Side-chain edits in a minibinder against a bacterial peptidase A2 domain-containing protein

The starting design was a 70-residue minibinder directed at a bacterial peptidase A2 domain-containing protein. All structures and binding outcomes described here were predicted by computation, and none was measured.

Target sequence: MQIELEAPPATASRVFAEPPVWQAMLDRHCELFTEMIPGSAVGFVPRTGSGIQPGKHVAGLVDSGSDVAMMRWMADGSGMVASVEPYPGFQGARVDLLFVADDVALAVMHASLDGDTLSSIKRLIRQGNIMFFVLRTKFELQDAGYEEFLDTLGLAFLGACR

Starting design: MDYDVPETADGLTARPTNVRGDHAAFEVRITDPDASDEEIARRGRRLARRILRRLGLAGRIREIDLFAVR

Here is the predicted structure of the unmutated complex.
Amino acid sequence: MQIELEAPPATASRVFAEPPVWQAMLDRHCELFTEMIPGSAVGFVPRTGSGIQPGKHVAGLVDSGSDVAMMRWMADGSGMVASVEPYPGFQGARVDLLFVADDVALAVMHASLDGDTLSSIKRLIRQGNIMFFVLRTKFELQDAGYEEFLDTLGLAFLGACR
Amino acid sequence: MDYDVPETADGLTARPTNVRGDHAAFEVRITDPDASDEEIARRGRRLARRILRRLGLAGRIREIDLFAVR
Repeated sequence: MQIELEAPPATASRVFAEPPVWQAMLDRHCELFTEMIPGSAVGFVPRTGSGIQPGKHVAGLVDSGSDVAMMRWMADGSGMVASVEPYPGFQGARVDLLFVADDVALAVMHASLDGDTLSSIKRLIRQGNIMFFVLRTKFELQDAGYEEFLDTLGLAFLGACR
Repeated sequence: MDYDVPETADGLTARPTNVRGDHAAFEVRITDPDASDEEIARRGRRLARRILRRLGLAGRIREIDLFAVR
């Protein structure tokens, strides 16, 4: 009996644990990040295994983290530097934005690392396979130079700067 | 209380992405291709305030941020 499963394979679940491949992608887009204030950071975690639950507000919610890998991209003035740590929980992540990828998103991103990864992330956000949480105010993100990066991911601030 | 449950009205869907202190942030998904950014911002802010009232947070939140997903 053969059963085809659409769930991502186990290898895709570790896509955020491989900083050198991500670093190569980020280096190809370094001009996207040069306006960002050094120390600005975004995080990526898999939804499965992270402890993040639908319907809970993550900024006020307690999660204690997990052993899943969190990929961090941190601006250094000339680009983004990729690193990895165990997911420390929402409050401990020290990121400006947190992206949470379901199993479909993990498989797609794993397959796209040699190609157009940022376009894949934009599509996955639009489709809802990547959920995001904003840990800074709009004003703080604007001041930190996020606008071009967010626009590349299909995200935009709405309204005037008030 | 479930903060990230989306609500739909006026050609928009809004989902909270952060509530902390006197600030709230919302993801807004736009289905009306003809509305201006200013009009979408007005509708999105109105919908966000409706969600905050439902959650019992309207008296606490002083600042609402809207992030469009396009």

The binder's fourth strand ran alongside target residues 154 to 158, pairing with them through backbone hydrogen bonds. From this strand, binder Phe67 and Val69 reached into a largely hydrophobic surface formed by target Ile125, Phe132, Val134, Leu141, Leu155 and Phe157. The binder's second and third strands covered the target stretch from Met131 to Thr137, and its N-terminal loop met the target loop around Gly55 and His57.

Each mutant was made from, and compared with, the best design so far, called the working design. Edits always refer to binder positions.

1. The edit H23W replaced a third-strand histidine that rested against target Thr137. The mutant scored above the starting design and became the working design. Trp23 kept that contact and also reached target Val134 and Arg136. The larger indole ring probably covered surface that the imidazole had left exposed.

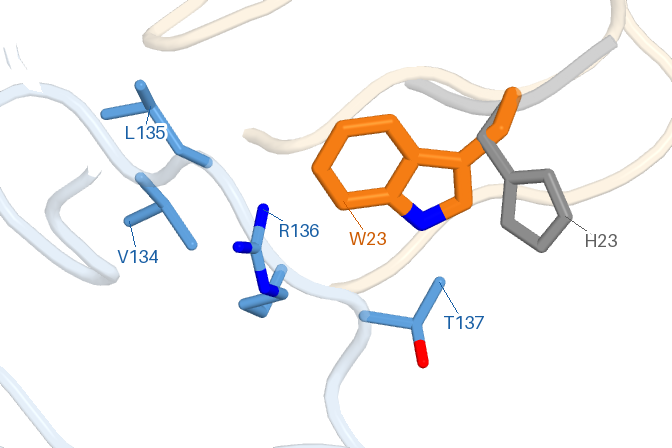
H23W beside target Val134, Arg136 and Thr137, with the old side chain gray, the new one orange and target residues blue. In every panel, a dashed line is a polar contact in that particular model; the text goes by what most predictions agree on, which may be fewer bonds.

2. Y3F/R29Y/F67H altered three regions. Tyr3 had contacted target Gly55 and Val58, Arg29 had hydrogen-bonded to the backbone of target Ile125 and Arg126, and Phe67 had occupied the hydrophobic surface. This mutant scored far below the working design. Phe3 only grazed Gly55, Tyr29 leaned on Arg126 without the hydrogen bonds, and His67 gained a bond to the Leu155 backbone but lost target Lys138 and Leu141. Any of these losses could have contributed.

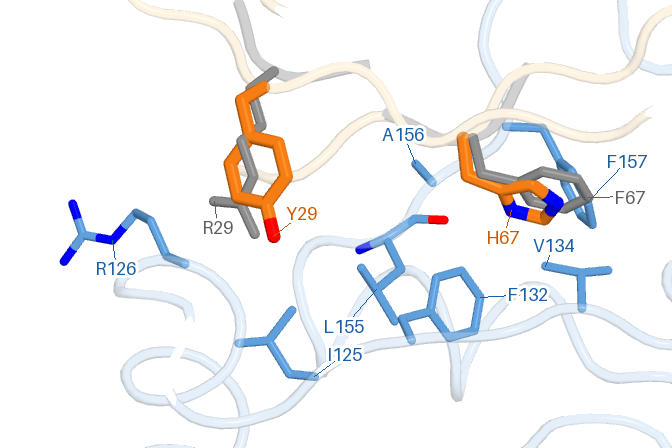
F67H and R29Y with target Ile125, Arg126, Phe132, Val134, Leu155 and Phe157.

3. In V19A/R20M/A68L, the original Val19 touched target Val58 and paired with Ala59, Arg20 bonded to the target Leu135 backbone near the like-charged Arg136, and Ala68 met target Ala156 and Leu158. The score was essentially unchanged, and the edits were dropped. Ala19 and Met20 made little contact, while Leu68 kept the same partners as alanine. Relief of charge repulsion may have offset the lost contacts.

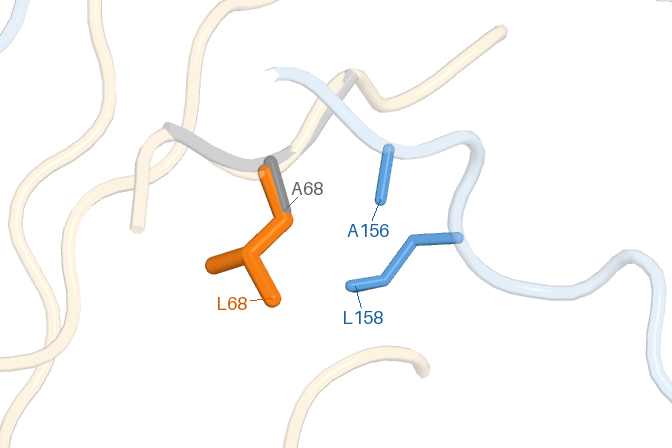
A68L next to target Ala156 and Leu158.

4. D2N/D4G/A41E removed two aspartates from the N-terminal loop and added a glutamate to the helix. Asp2 had formed a salt bridge with target Lys56, Asp4 had contacted target Pro54, Gly55 and His57, and Ala41 had brushed target Leu158 and Gly159. Scoring above the working design, this mutant took its place. Asn2 lost the salt bridge, but Gly4 and binder Val5 both made backbone bonds with Gly55, and Glu41 settled against Gly159. Glycine's flexibility may have let the loops pair more closely, although this mutant did not isolate it.

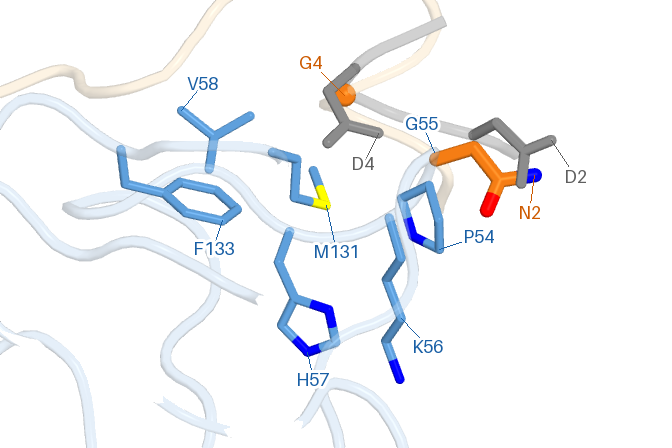
D4G and D2N beside the target loop from Pro54 to Val58.

5. D65N/L66K/V69A lay entirely in the fourth strand. Asp65 had bonded to the backbone of target Lys138, Leu66 had paired with and rested on target Leu158, and Val69 had contacted target Ile125, Phe132 and Leu155. The score fell far below that of the working design, and the complex could not be modelled reliably. Adding a charge at one hydrophobic contact while shrinking another plausibly undermined the strand.

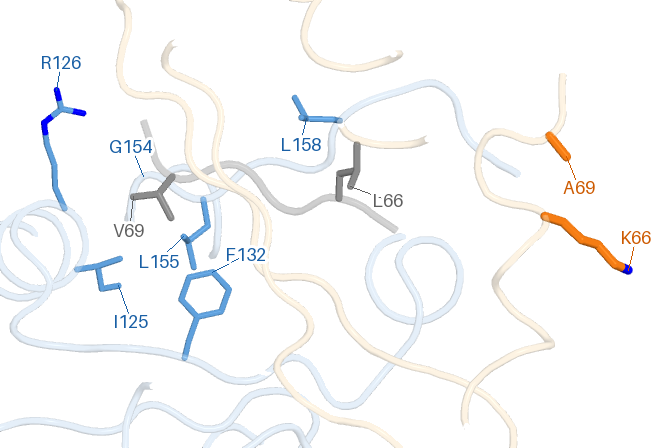
V69A and L66K, laid onto the earlier pose, with target Ile125, Phe132, Leu155 and Leu158.

6. I40V/L66R/R70M changed two residues that lay against target Leu158, Ile40 and Leu66, along with Arg70, whose backbone bonded to target Gly154. It scored far below the working design, with no dependable placement on the target. A shorter side chain and a charged one may have disrupted the nonpolar cover over Leu158, but the separate effects were unknown.

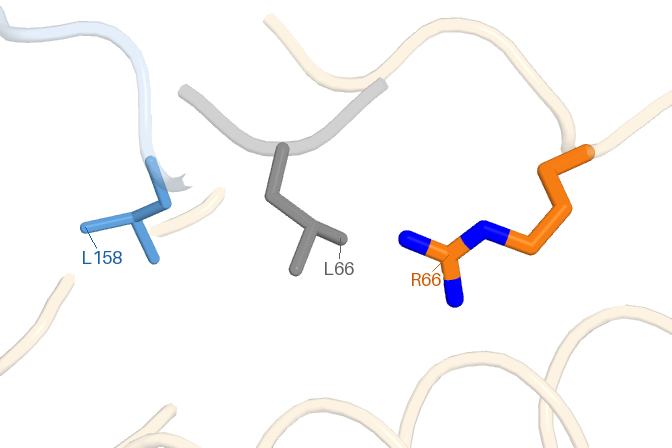
L66R, laid onto the earlier pose, beside target Leu158.

7. R70K exchanged the terminal arginine, which paired with target Gly154, for another basic residue. The mutant scored level with the working design and was not kept. Lys70 made the same backbone bond, as expected for a contact that did not involve the side chain.

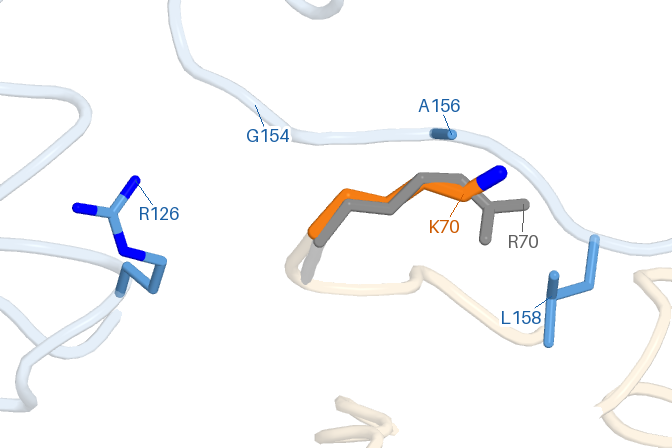
R70K near target Arg126, Gly154 and Ala156.

8. P16I/E27R/L66I replaced the residues lying against target Val58, Phe132 and Leu158, respectively. The result was a score far below the working design's. The binder shifted on the target: Ile16 and Arg27 had no stable partners, Ile66 left Leu158 for a faint contact with target His57 and Val58, and binder Val5 lost Gly55. With the whole arrangement altered, no single edit could be blamed.

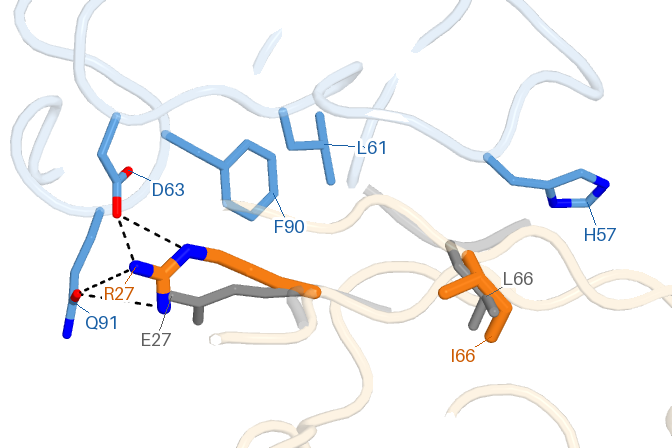
L66I and E27R, with the old binder laid onto the new pose, and target His57, Leu61, Asp63, Phe90 and Gln91.

9. F67Q put a polar amide in place of the ring that sat among target Val134, Lys138, Leu141 and Phe157. This single edit scored far below the working design and left the binder's position uncertain. Glutamine presumably could not fill this hydrophobic site, and would be costly to bury there. The histidine in mutant 2 fitted the same interpretation.

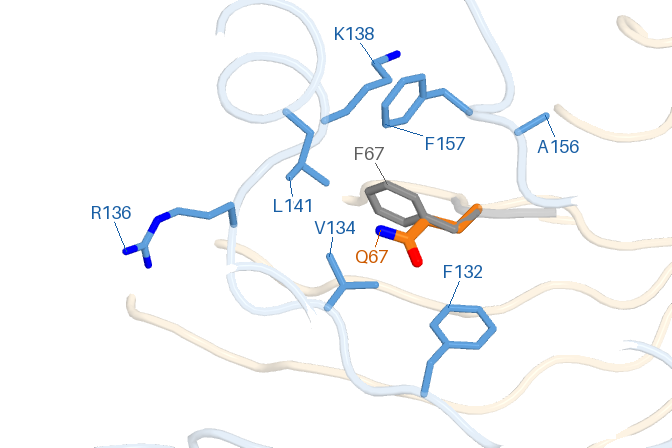
F67Q, laid onto the earlier pose, among target Val134, Lys138, Leu141 and Phe157.

10. Before N18F/E27L/I40E, Asn18 touched target Ala59 and hydrogen-bonded to the Val134 backbone, Glu27 lay on target Phe132, and Ile40 lay on target Leu158. The mutant scored below the working design. Phe18 contacted Ala59, Val134 and Leu135 but could not supply the hydrogen bond, Leu27 retained Phe132, and Glu40 hardly reached Leu158. The lost bond and the charge beside Leu158 were both plausible costs.

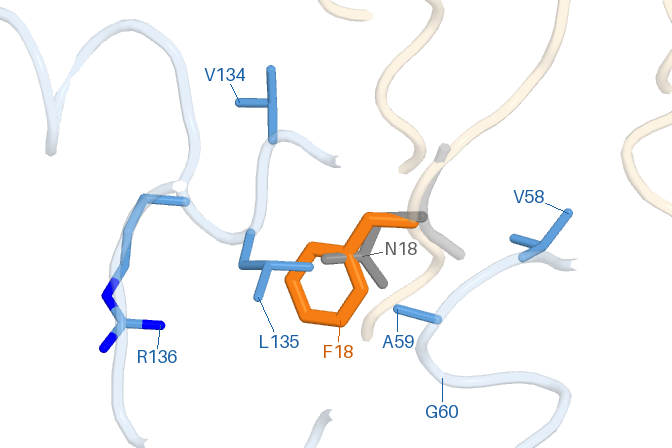
N18F with target Ala59, Val134 and Leu135.

11. E41D shortened the helix residue that met target Gly159. The score stayed about the same, so Glu41 remained. Asp41 touched both Leu158 and Gly159 of the target, suggesting that the acid's exact length mattered little here.

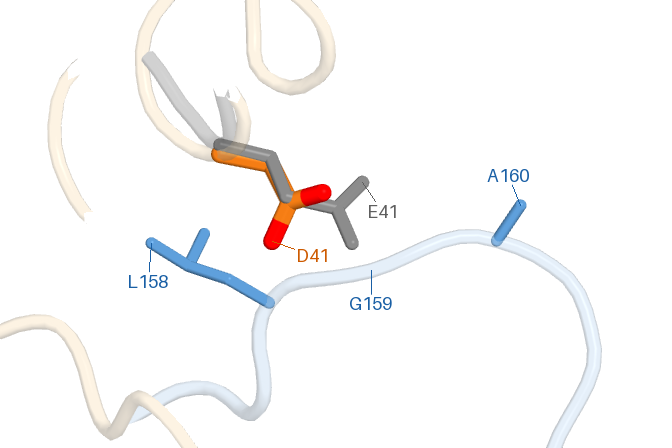
E41D beside target Leu158, Gly159 and Ala160.

12. E27I substituted a branched hydrocarbon for the glutamate on target Phe132. It scored on a par with the working design and was set aside. Ile27 kept the contact, while binder Ala25 lost its contact with target Val134. The site apparently needed no acid, but gained nothing overall from this hydrophobic replacement.

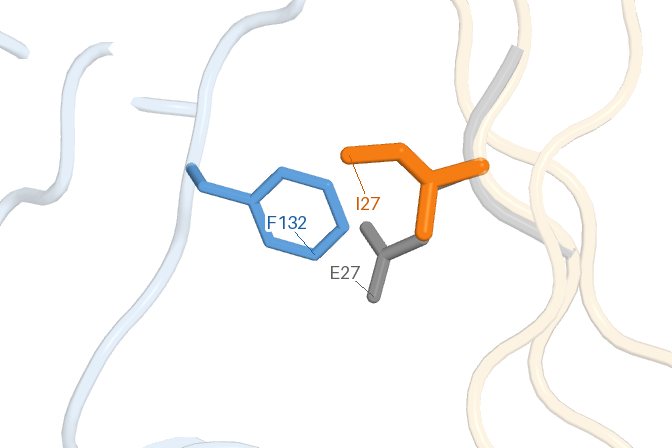
E27I against target Phe132.

13. P16W/N18V/R70Y changed the proline on target Val58, the asparagine bonded to target Val134, and the arginine paired with target Gly154. This combination scored far below the working design. Trp16 still met Val58, and Tyr70 kept its backbone bond and added target Ala156. However, Val18 touched target Phe133 without the Val134 bond, and binder Tyr3 lost target Val58, Leu61 and Val62. The bulky tryptophan may have displaced the N-terminal loop, compounding the loss of the asparagine.

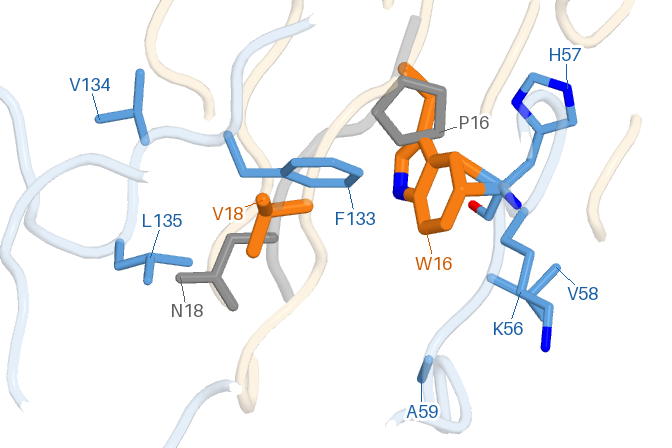
N18V and P16W with target Val58, Ala59, Phe133 and Val134.

14. G4L/R29E/L66F replaced the glycine paired with target Gly55, the arginine bonded to target Ile125 and Arg126, and the leucine on target Leu158. Its score was far below the working design's. Phe66 preserved the Leu158 contacts, but Glu29 lost the hydrogen bonds. Leu4 met target Phe133, and neither it nor binder Val5 paired with Gly55. Glutamate cannot donate hydrogen bonds to backbone carbonyls as arginine does, so this loss and the loosened loop were likely contributors.

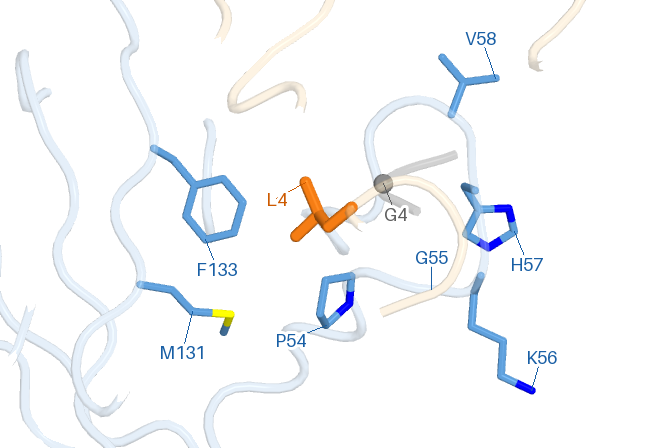
G4L with target Gly55, His57, Val58 and Phe133.

15. E41A restored the original alanine in place of the glutamate on target Gly159. The score did not move appreciably, and the working design stood. Ala41 made only slight contact with target Leu158 and Gly159. This implied that the gain in mutant 4 came mainly from its N-terminal edits.

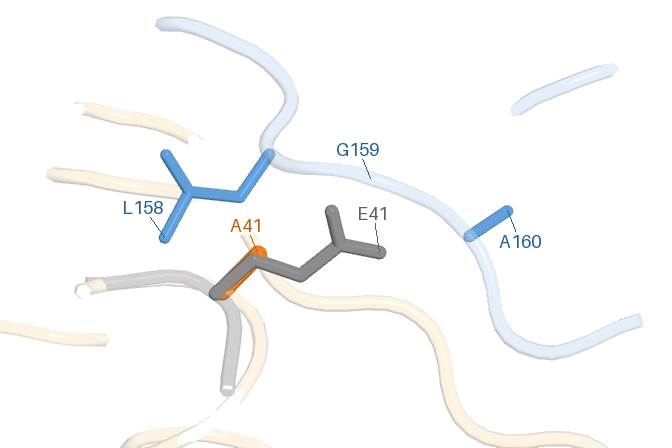
E41A near target Leu158, Gly159 and Ala160.

16. N2T/E41M/R60L involved peripheral residues: Asn2 had skimmed target Gly55 and Lys56, Glu41 had met target Gly159, and binder Arg60 had grazed target Leu61. The mutant scored about even with the working design and was not adopted. Thr2 stayed marginal, and Leu60 had no lasting partner. Met41 reached target Leu158, Gly159 and Cys161, and binder Arg45 and Ile64 also engaged the target's C-terminal tail. Binder Arg20 lost its salt bridge to target Glu140, which may have cancelled these gains.

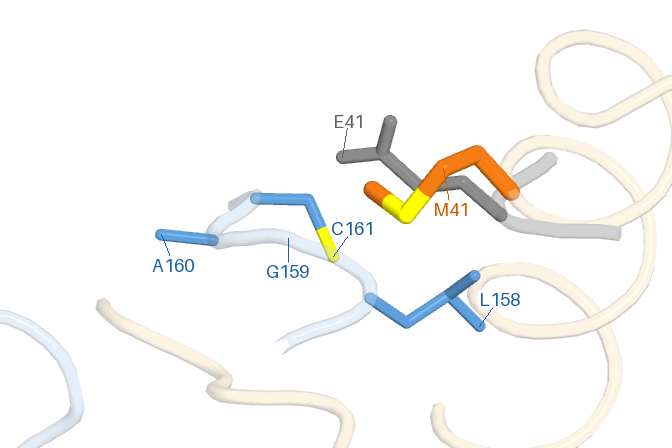
E41M with target Leu158, Gly159, Ala160 and Cys161.

17. T17S removed a methyl group from a residue that paired with target Ala59, touched target Phe133 and bonded to the target Val134 backbone. With a score much like the working design's, it was not carried forward. Ser17 lost the Phe133 contact but kept the hydrogen bonds, suggesting that the methyl contributed little.

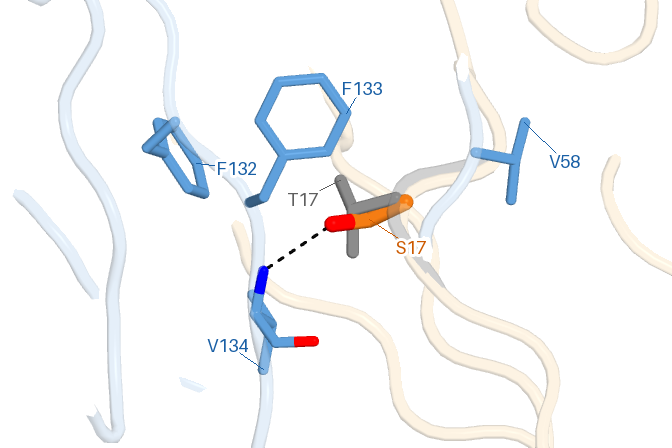
T17S with target Val58, Phe133 and Val134.

18. R15M/E27K/L66R changed Arg15, which bonded to the backbone of target Phe132, Glu27, which lay on that residue, and Leu66, which covered target Leu158. It scored far below the working design, and no trustworthy complex emerged. Methionine could not replace arginine's hydrogen bond, and two positive charges had been placed at hydrophobic contacts. L66R was shared with mutant 6, making it a suspect, though it was never tested alone.

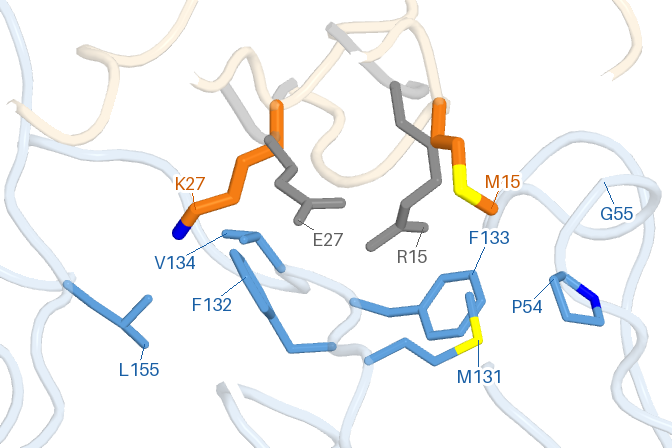
R15M and E27K, laid onto the earlier pose, with target Met131, Phe132 and Val134.

19. G4F introduced an aromatic ring at the glycine paired with target Gly55. The mutant scored below the working design. Phe4 contacted target His57 and Val58, but the backbone bonds from positions 4 and 5 to Gly55 disappeared, and binder Tyr3 lost target Val58 and Val62. As with leucine in mutant 14, a bulky side chain seemed to prevent close pairing of the loops, and new contacts elsewhere did not compensate.

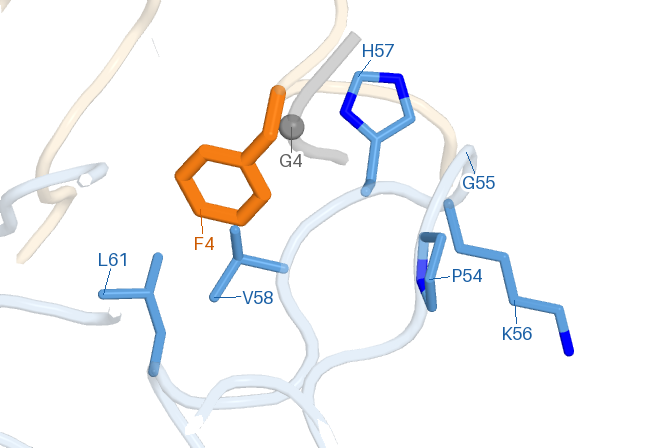
G4F beside target Gly55, His57 and Val58.

The best design overall was mutant 4, which combined H23W with D2N/D4G/A41E. It scored far above the starting design, and its interface was predicted with confidence.

Final design: MNYGVPETADGLTARPTNVRGDWAAFEVRITDPDASDEEIERRGRRLARRILRRLGLAGRIREIDLFAVR

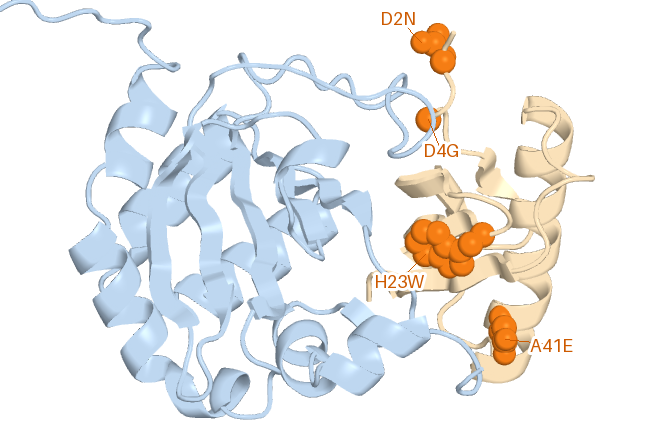
The final complex, with the target pale blue, the binder pale orange and the side chains that differ from the start as orange spheres.

For this target, the predictions favored a binder strand paired with target residues 154 to 158 and anchored by hydrophobic side chains. The clearest requirement was at binder position 67, where phenylalanine suited the site and a polar replacement was strongly disfavored. Binder Leu66 and Ile40 over target Leu158, and Val69 against target Phe132, also appeared worth keeping, although they were only edited in combinations. Every mutant that changed Leu66, even to another hydrophobic residue, scored far lower.

Around this core, the predictions favored a large aromatic residue at binder position 23 and glycine at position 4, which left room for backbone pairing with target Gly55. On less direct evidence, they favored keeping binder Arg15, Asn18 and Arg29 as hydrogen-bond donors to the target backbone. Binder position 41 accepted varied side chains, while position 17 tolerated serine, 27 isoleucine and 70 lysine. The changes to avoid were polar or charged groups at the hydrophobic anchors, bulk at position 4, and added nonpolar contact that came at the expense of hydrogen bonds to the target backbone.